# Editing a nanobody against dihydrofolate reductase

The target was dihydrofolate reductase from the Patescibacteria group of bacteria, an enzyme that reduces dihydrofolate to tetrahydrofolate. The binder was a nanobody (VHH) of 122 residues.

Target sequence: MLSLIAAISENNCIGKDNALLWDIPEDMKHFKNVTFGHIVLMGRNTWESIPEKFRPLPNRKNIVITRDMNYEVPEGVEIYSSIDEALERYKNENVFIIGGSSIYKQTIEKAEQLFITEVHKVVDGDVFFPEIDKNLFKEIEREKHEGFDFVLYIRSL

Starting nanobody: QVQLVESGGGVVQAGGSLRLSCAASGSTDRITVLAWYRQAPGNVRRLVAAIARRTDMTNYEDSVRGRFTISRDNAENTVSLQMNSLKPEDTAIYYCNVDIRIGKGRETVESWGQGTQVTVSS

The two are predicted to dock like this:
């Protein structure tokens, strides 16, 4: 099963120039709970954005997409130069795309589920999540909180 | 600059407990991660546990998971390591460590304490 997980602002931002956009401890806990025991797949920039003391993400298989096959990673982390190769290798597992923007864009139309934290802020950012096609994805669950919602979209086609 | 002072090390029998404490002073407002490392004789210094200042997200070395608990107190700028069910292989010098953000980005520098000895006898 292929899923995307992201936190996005009202104006569809997921990042800005290495700056923190928001501080939502409940979202970090949600991310951990949803991805626990599964596979997380990310681009090199997303890998490098995780503080070194917290990577690899514990209790999850970590996959890094990079064209640099000599890129050094800790024991147990896997490198692929192709998203499709990684997805074929793990086709019988739960795989979560955790970023960044390019990886989300390449995978969203293949995804079966989107775990979206909708943050109730407009932010001045320069990194965006791809548009969610509402003809392809149907909202099936919404958990409302102060300042954000946890939303589950499922592929309908 | 951030200064770190560890306390709570000592000698304990196997199965016992110790609590390490580390007080941070100086320019502490840019600390992003607090951690404990350890170095056994003849080995490299290795991460034991880390806690993120903003989220309280934790990470543990596998051999201590379920036995050790890292915690912090914002008001006192302290990080603690509760060590339960201690084993002889936990014998090491334990070092307090912090990441300190420089500038607007994700770049950090580290600051280290002097270390405190923990000795677990069988």

The starting design sat against a target loop carrying Lys53 and Phe54, and also reached Asn18, Asp23, Met28 and Ser49. Residues are numbered sequentially along each chain, without an antibody numbering scheme.

All structures and effects described here were computed, and none was confirmed by experiment. Each step edited the parent sequence, meaning the best design up to that point, and was compared with it.

## Step 1: N59D

N59D seemed to hurt predicted binding. In the parent sequence, Asn59 of CDR2 made a hydrogen bond to the backbone of target Lys53 and lay against Phe54. With aspartate, the nanobody could not be placed reliably. Aspartate has nearly the same shape but cannot donate a hydrogen bond, so losing the amide may have been the cause. The edit was dropped.

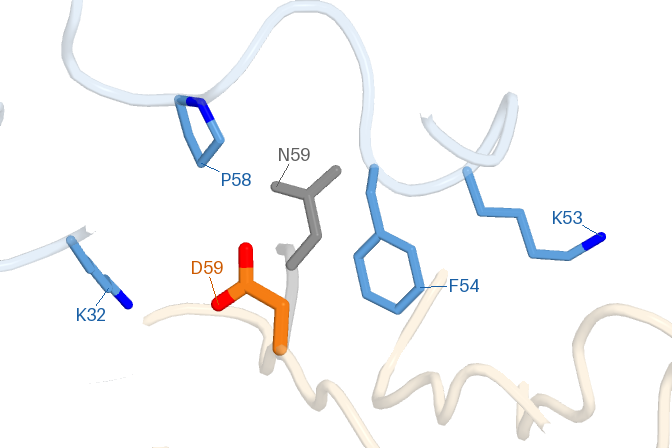
N59D near target Lys53, Phe54 and Pro58, with the old side chain in gray, the new one in orange and target residues in blue. Each close-up shows one of several predicted models, with close polar atoms joined by dashes; the text goes by what most predictions agree on, which may be fewer bonds.

## Step 2: A50L

Incorporating A50L was predicted to reduce affinity. Ala50 of CDR2 had rested against target Lys53 and Phe54, whereas the leucine variant had no dependable binding mode. There was probably too little room for a larger side chain, and alanine stayed.

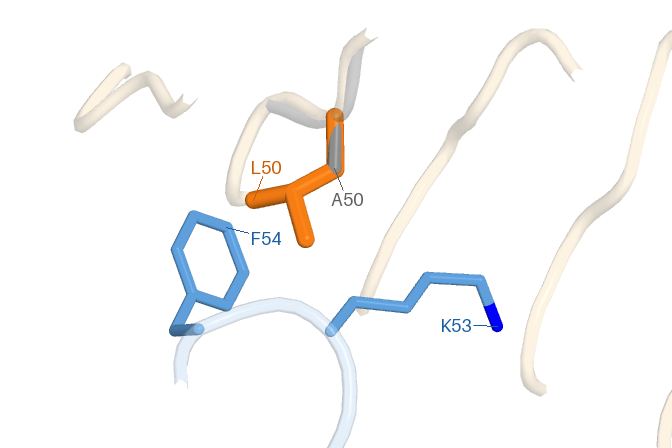
A50L laid onto the earlier design's pose, with target Lys53 and Phe54.

## Step 3: A52F and T55S

Introducing A52F and T55S into CDR2 increased the modelled affinity. Ala52 had touched only target Phe54, while Phe52 also reached Met28 and Pro51. Ser55 only grazed Met28, against which the threonine had packed. Elsewhere, binder Arg54 gained contact with target Pro25, and binder Met57 with target Lys32.

The aromatic ring plausibly filled a hydrophobic space that alanine had left open, although neither edit was tried alone. Both entered the parent sequence.

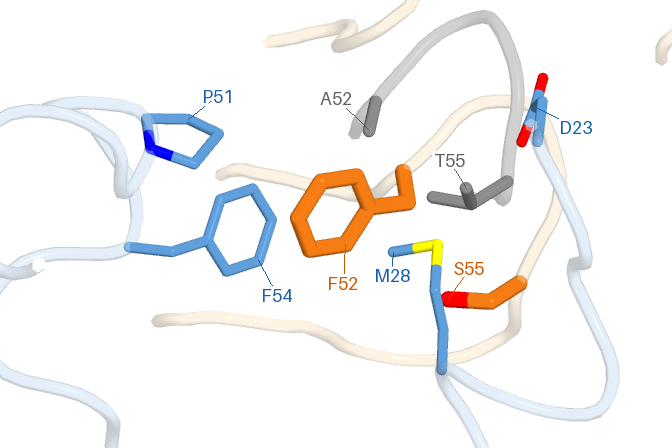
A52F and T55S with target Asp23, Met28, Pro51 and Phe54.

## Step 4: D99L

When D99L was put into the binder, predicted affinity fell sharply. Asp99 of CDR3 had formed a salt bridge with target Lys53, and the leucine variant gave no trustworthy complex. Leucine offers nothing to balance a lysine's positive charge, which may explain the loss. The edit was discarded.

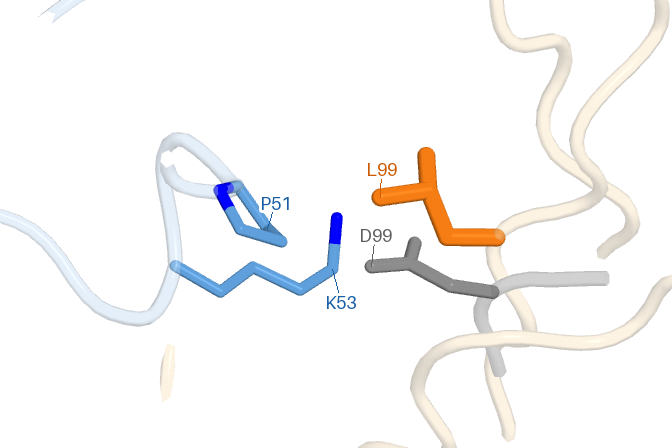
D99L with target Pro51 and Lys53.

## Step 5: D99P

With D99P, the computed affinity was far lower than that of the parent sequence. This edit also removed the salt bridge partner of target Lys53 and left the pose uncertain. Proline may have distorted CDR3 as well, but the missing carboxylate was the simplest explanation for both replacements. Asp99 was retained.

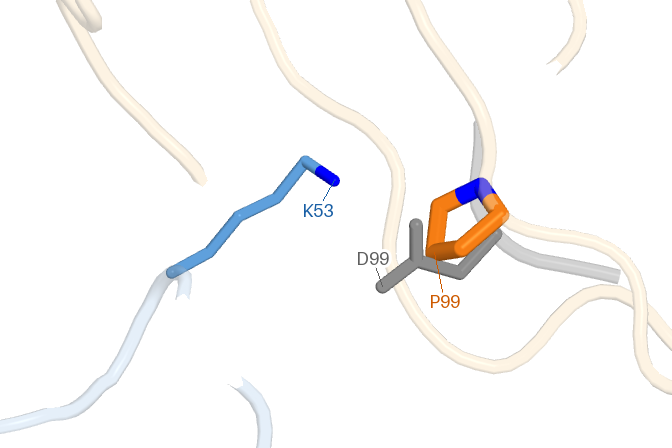
D99P laid onto the earlier design's pose, with target Lys53.

## Step 6: A50F and R54V

A50F with R54V seemed to hurt predicted binding badly. Binder Ala50 had sat against target Lys53 and Phe54, while binder Arg54 had lain along Asp23 and Pro25 and formed a salt bridge with Asp23. No convincing pose remained. Crowding at position 50 would fit the leucine result, but the lost charge pair could also have been responsible. Neither edit was kept.

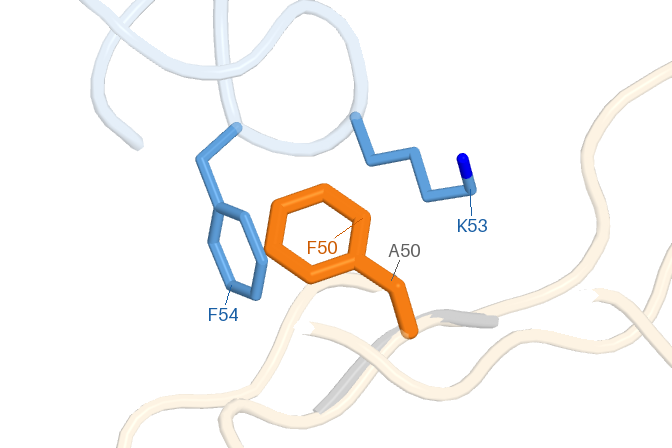
A50F laid onto the earlier design's pose, with target Lys53 and Phe54.

## Step 7: K104N

Incorporating K104N was predicted to reduce affinity greatly. Lys104 of CDR3 had shared a backbone-to-backbone hydrogen bond with target Leu20, and the variant could not be docked with confidence. Asparagine has the same backbone groups, so that contact did not explain the result. Lysine stayed.

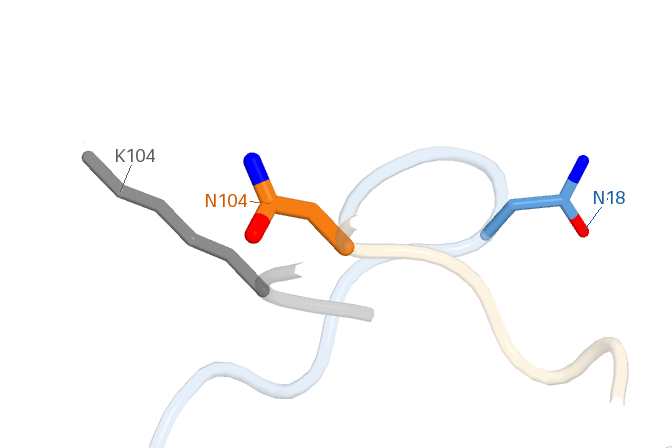
K104N with target Asn18.

## Step 8: G105N

Introducing G105N left the modelled affinity about the same. Gly105 of CDR3 had brushed target Asn18, Ala19 and Leu20, while Asn105 settled against Asn18. The position apparently had room for this side chain but gained little from it. The parent sequence kept glycine.

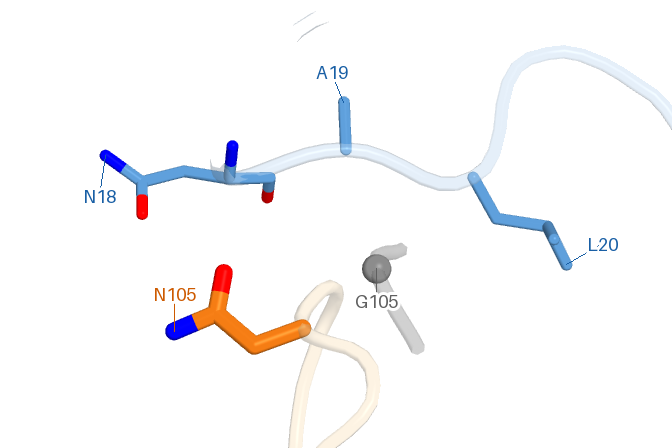
G105N with target Asn18, Ala19 and Leu20.

## Step 9: R53K and M57F

When R53K and M57F were put into CDR2, predicted affinity rose. Binder position 53 made no lasting target contact as either arginine or lysine. Binder Met57 had touched target Lys32 and Phe54, and Phe57 kept those contacts while adding Met28, Leu57 and Pro58. Next door, binder Asp56 gained a salt bridge with Lys32.

A broad ring suits this largely hydrophobic patch, so the contacts pointed toward M57F, though no variant separated the edits. Both were carried forward.

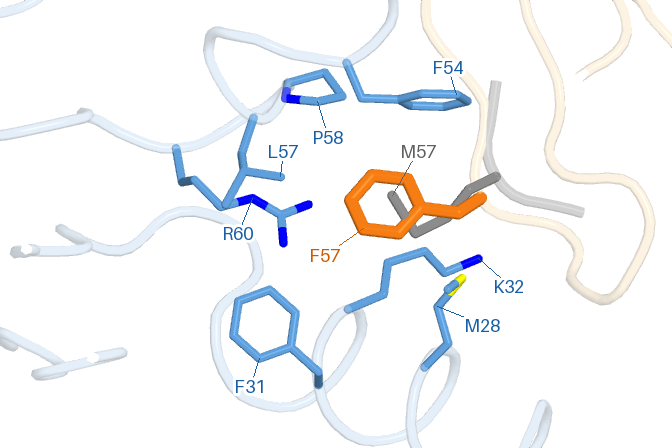
M57F with target residues including Met28, Lys32, Phe54, Leu57 and Pro58.

## Step 10: R54H and F57N

R54H with F57N lowered the computed affinity far below that of the parent sequence. Binder Arg54 had paired with target Asp23 and touched Pro25, and Phe57 had covered the patch around target Met28 and Phe54. The variant had no reliable pose. Histidine is shorter than arginine and mostly uncharged, and asparagine is small and polar, so either edit could have removed useful contacts. Both were dropped.

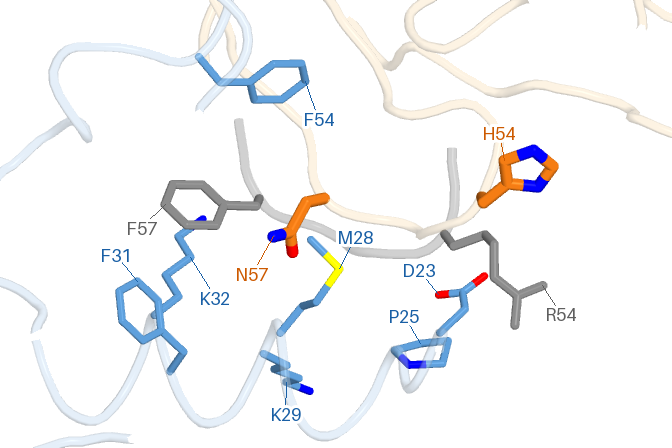
R54H and F57N with target residues including Asp23, Pro25, Met28, Lys32 and Phe54.

## Step 11: N97G and R106V

The CDR3 edits N97G and R106V seemed very harmful to predicted binding. Asn97 had made a hydrogen bond to target Lys53, and the backbone of Arg106 had bonded to that of target Asn18. Afterward, the nanobody's placement was uncertain. Glycine removed a polar partner of the lysine, and the branched valine may have shifted the loop, but their effects could not be separated. The parent sequence was unchanged.

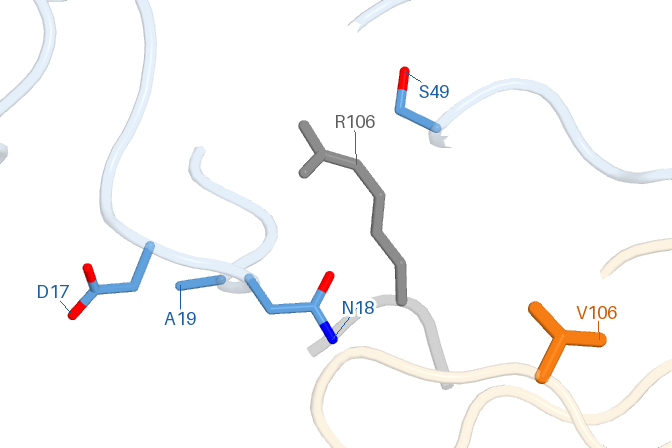
R106V laid onto the earlier design's pose, with target Asp17, Asn18, Ala19 and Ser49.

## Step 12: N59H and R106E

Incorporating N59H and R106E was predicted to reduce affinity steeply. Binder Asn59 had bonded to the backbone of target Lys53 and packed against Phe54 and Pro58, while Arg106 had held its backbone bond to Asn18. No credible complex emerged.

As with aspartate earlier, histidine may have been unable to reproduce the amide's hydrogen bond. The charge reversal at position 106, near target Asp17, could also have contributed. Neither edit was adopted.

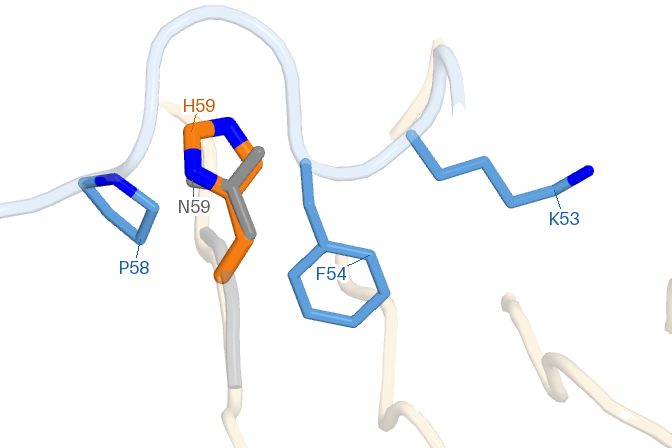
N59H laid onto the earlier design's pose, with target Lys53, Phe54 and Pro58.

## Step 13: A50N

Introducing A50N decreased the modelled affinity. The nanobody took a different pose, in which position 50 had left target Lys53 and Phe54 and only skimmed Lys29. Like leucine and phenylalanine, asparagine is larger than alanine, which suggested that space was limiting whatever the polarity. Ala50 remained.

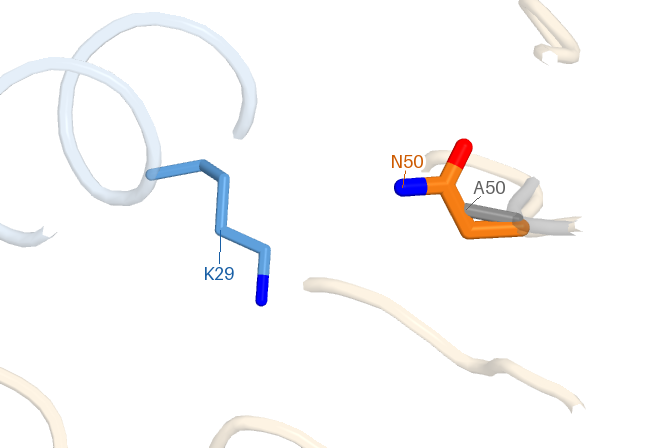
A50N with target Lys29, showing the old binder laid onto the new pose.

## Step 14: T58D

When T58D was put into CDR2, predicted affinity rose. Threonine and aspartate alike made only glancing contact with target Phe54 and Pro58, so the contacts did not account for the gain. The added negative charge may have suited a site rich in lysine. The edit joined the parent sequence.

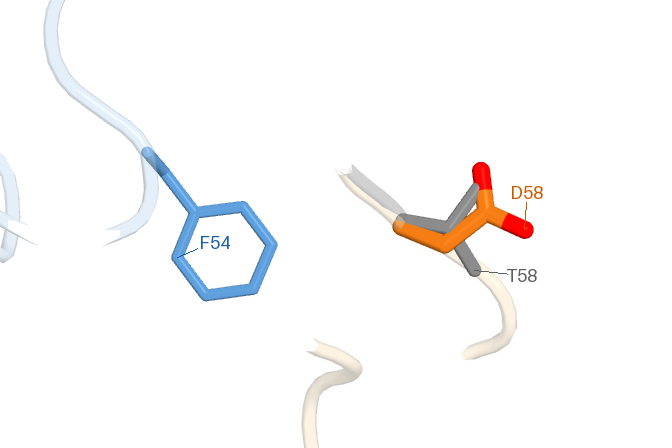
T58D with target Phe54.

## Step 15: V33I

V33I raised the computed affinity relative to the parent sequence. By this stage, Val33 of CDR1 packed only against target Phe54, whereas Ile33 also reached Pro51 and Lys53. Isoleucine keeps valine's branched shape and adds a carbon, which probably filled a small gap beside the target loop. The edit was kept.

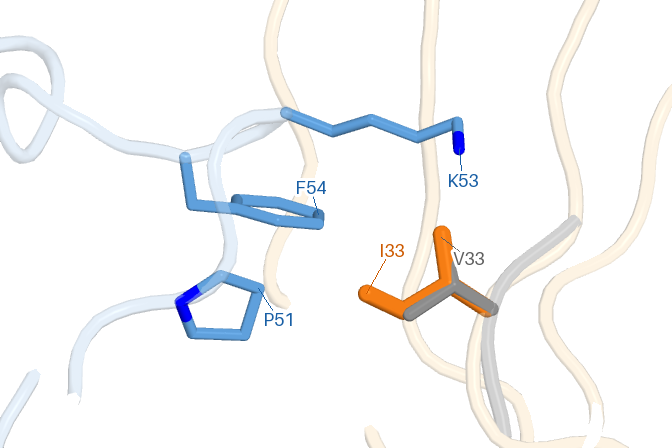
V33I with target Pro51, Lys53 and Phe54.

## The best design

The best design carried V33I, A52F, R53K, T55S, M57F and T58D. Its predicted binding was far better than that of the starting nanobody, and its interface was modelled with confidence.

Final sequence: QVQLVESGGGVVQAGGSLRLSCAASGSTDRITILAWYRQAPGNVRRLVAAIFKRSDFDNYEDSVRGRFTISRDNAENTVSLQMNSLKPEDTAIYYCNVDIRIGKGRETVESWGQGTQVTVSS

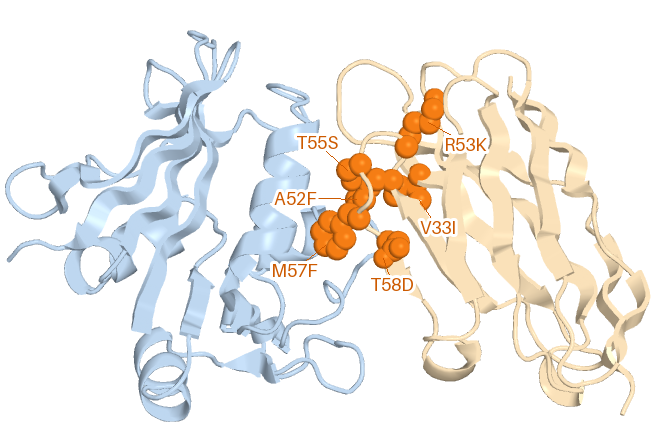
The final complex, with the target in pale blue, the binder in pale orange and side chains that differ from the start as orange spheres.

## What this target wants from a binder

The predictions favored enclosing target Lys53. Binder Asp99 and Glu110 supplied negative charge, Asn97 a hydrogen bond, and Asn59 an amide for the lysine's backbone. Ile33, Ala35, Ala50 and the framework residues Tyr37 and Leu47 packed around it. Of these positions, only 33, 50, 59 and 99 were edited alone.

They also favored hydrophobic cover around target Phe54 and Met28, with isoleucine at binder position 33 and aromatic rings at 52 and 57, although each ring arrived with another edit. At the edges, the best design paired binder Arg54 with target Asp23 and binder Asp56 with target Lys32, and aspartate was preferred to threonine at 58.

The predictions argued against enlarging binder Ala50, removing the charge at 99, or replacing Asn59 or Lys104. Replacements of Arg54, Phe57, Asn97 and Arg106 also fared badly, but only in paired edits, so the case for preserving each was less certain.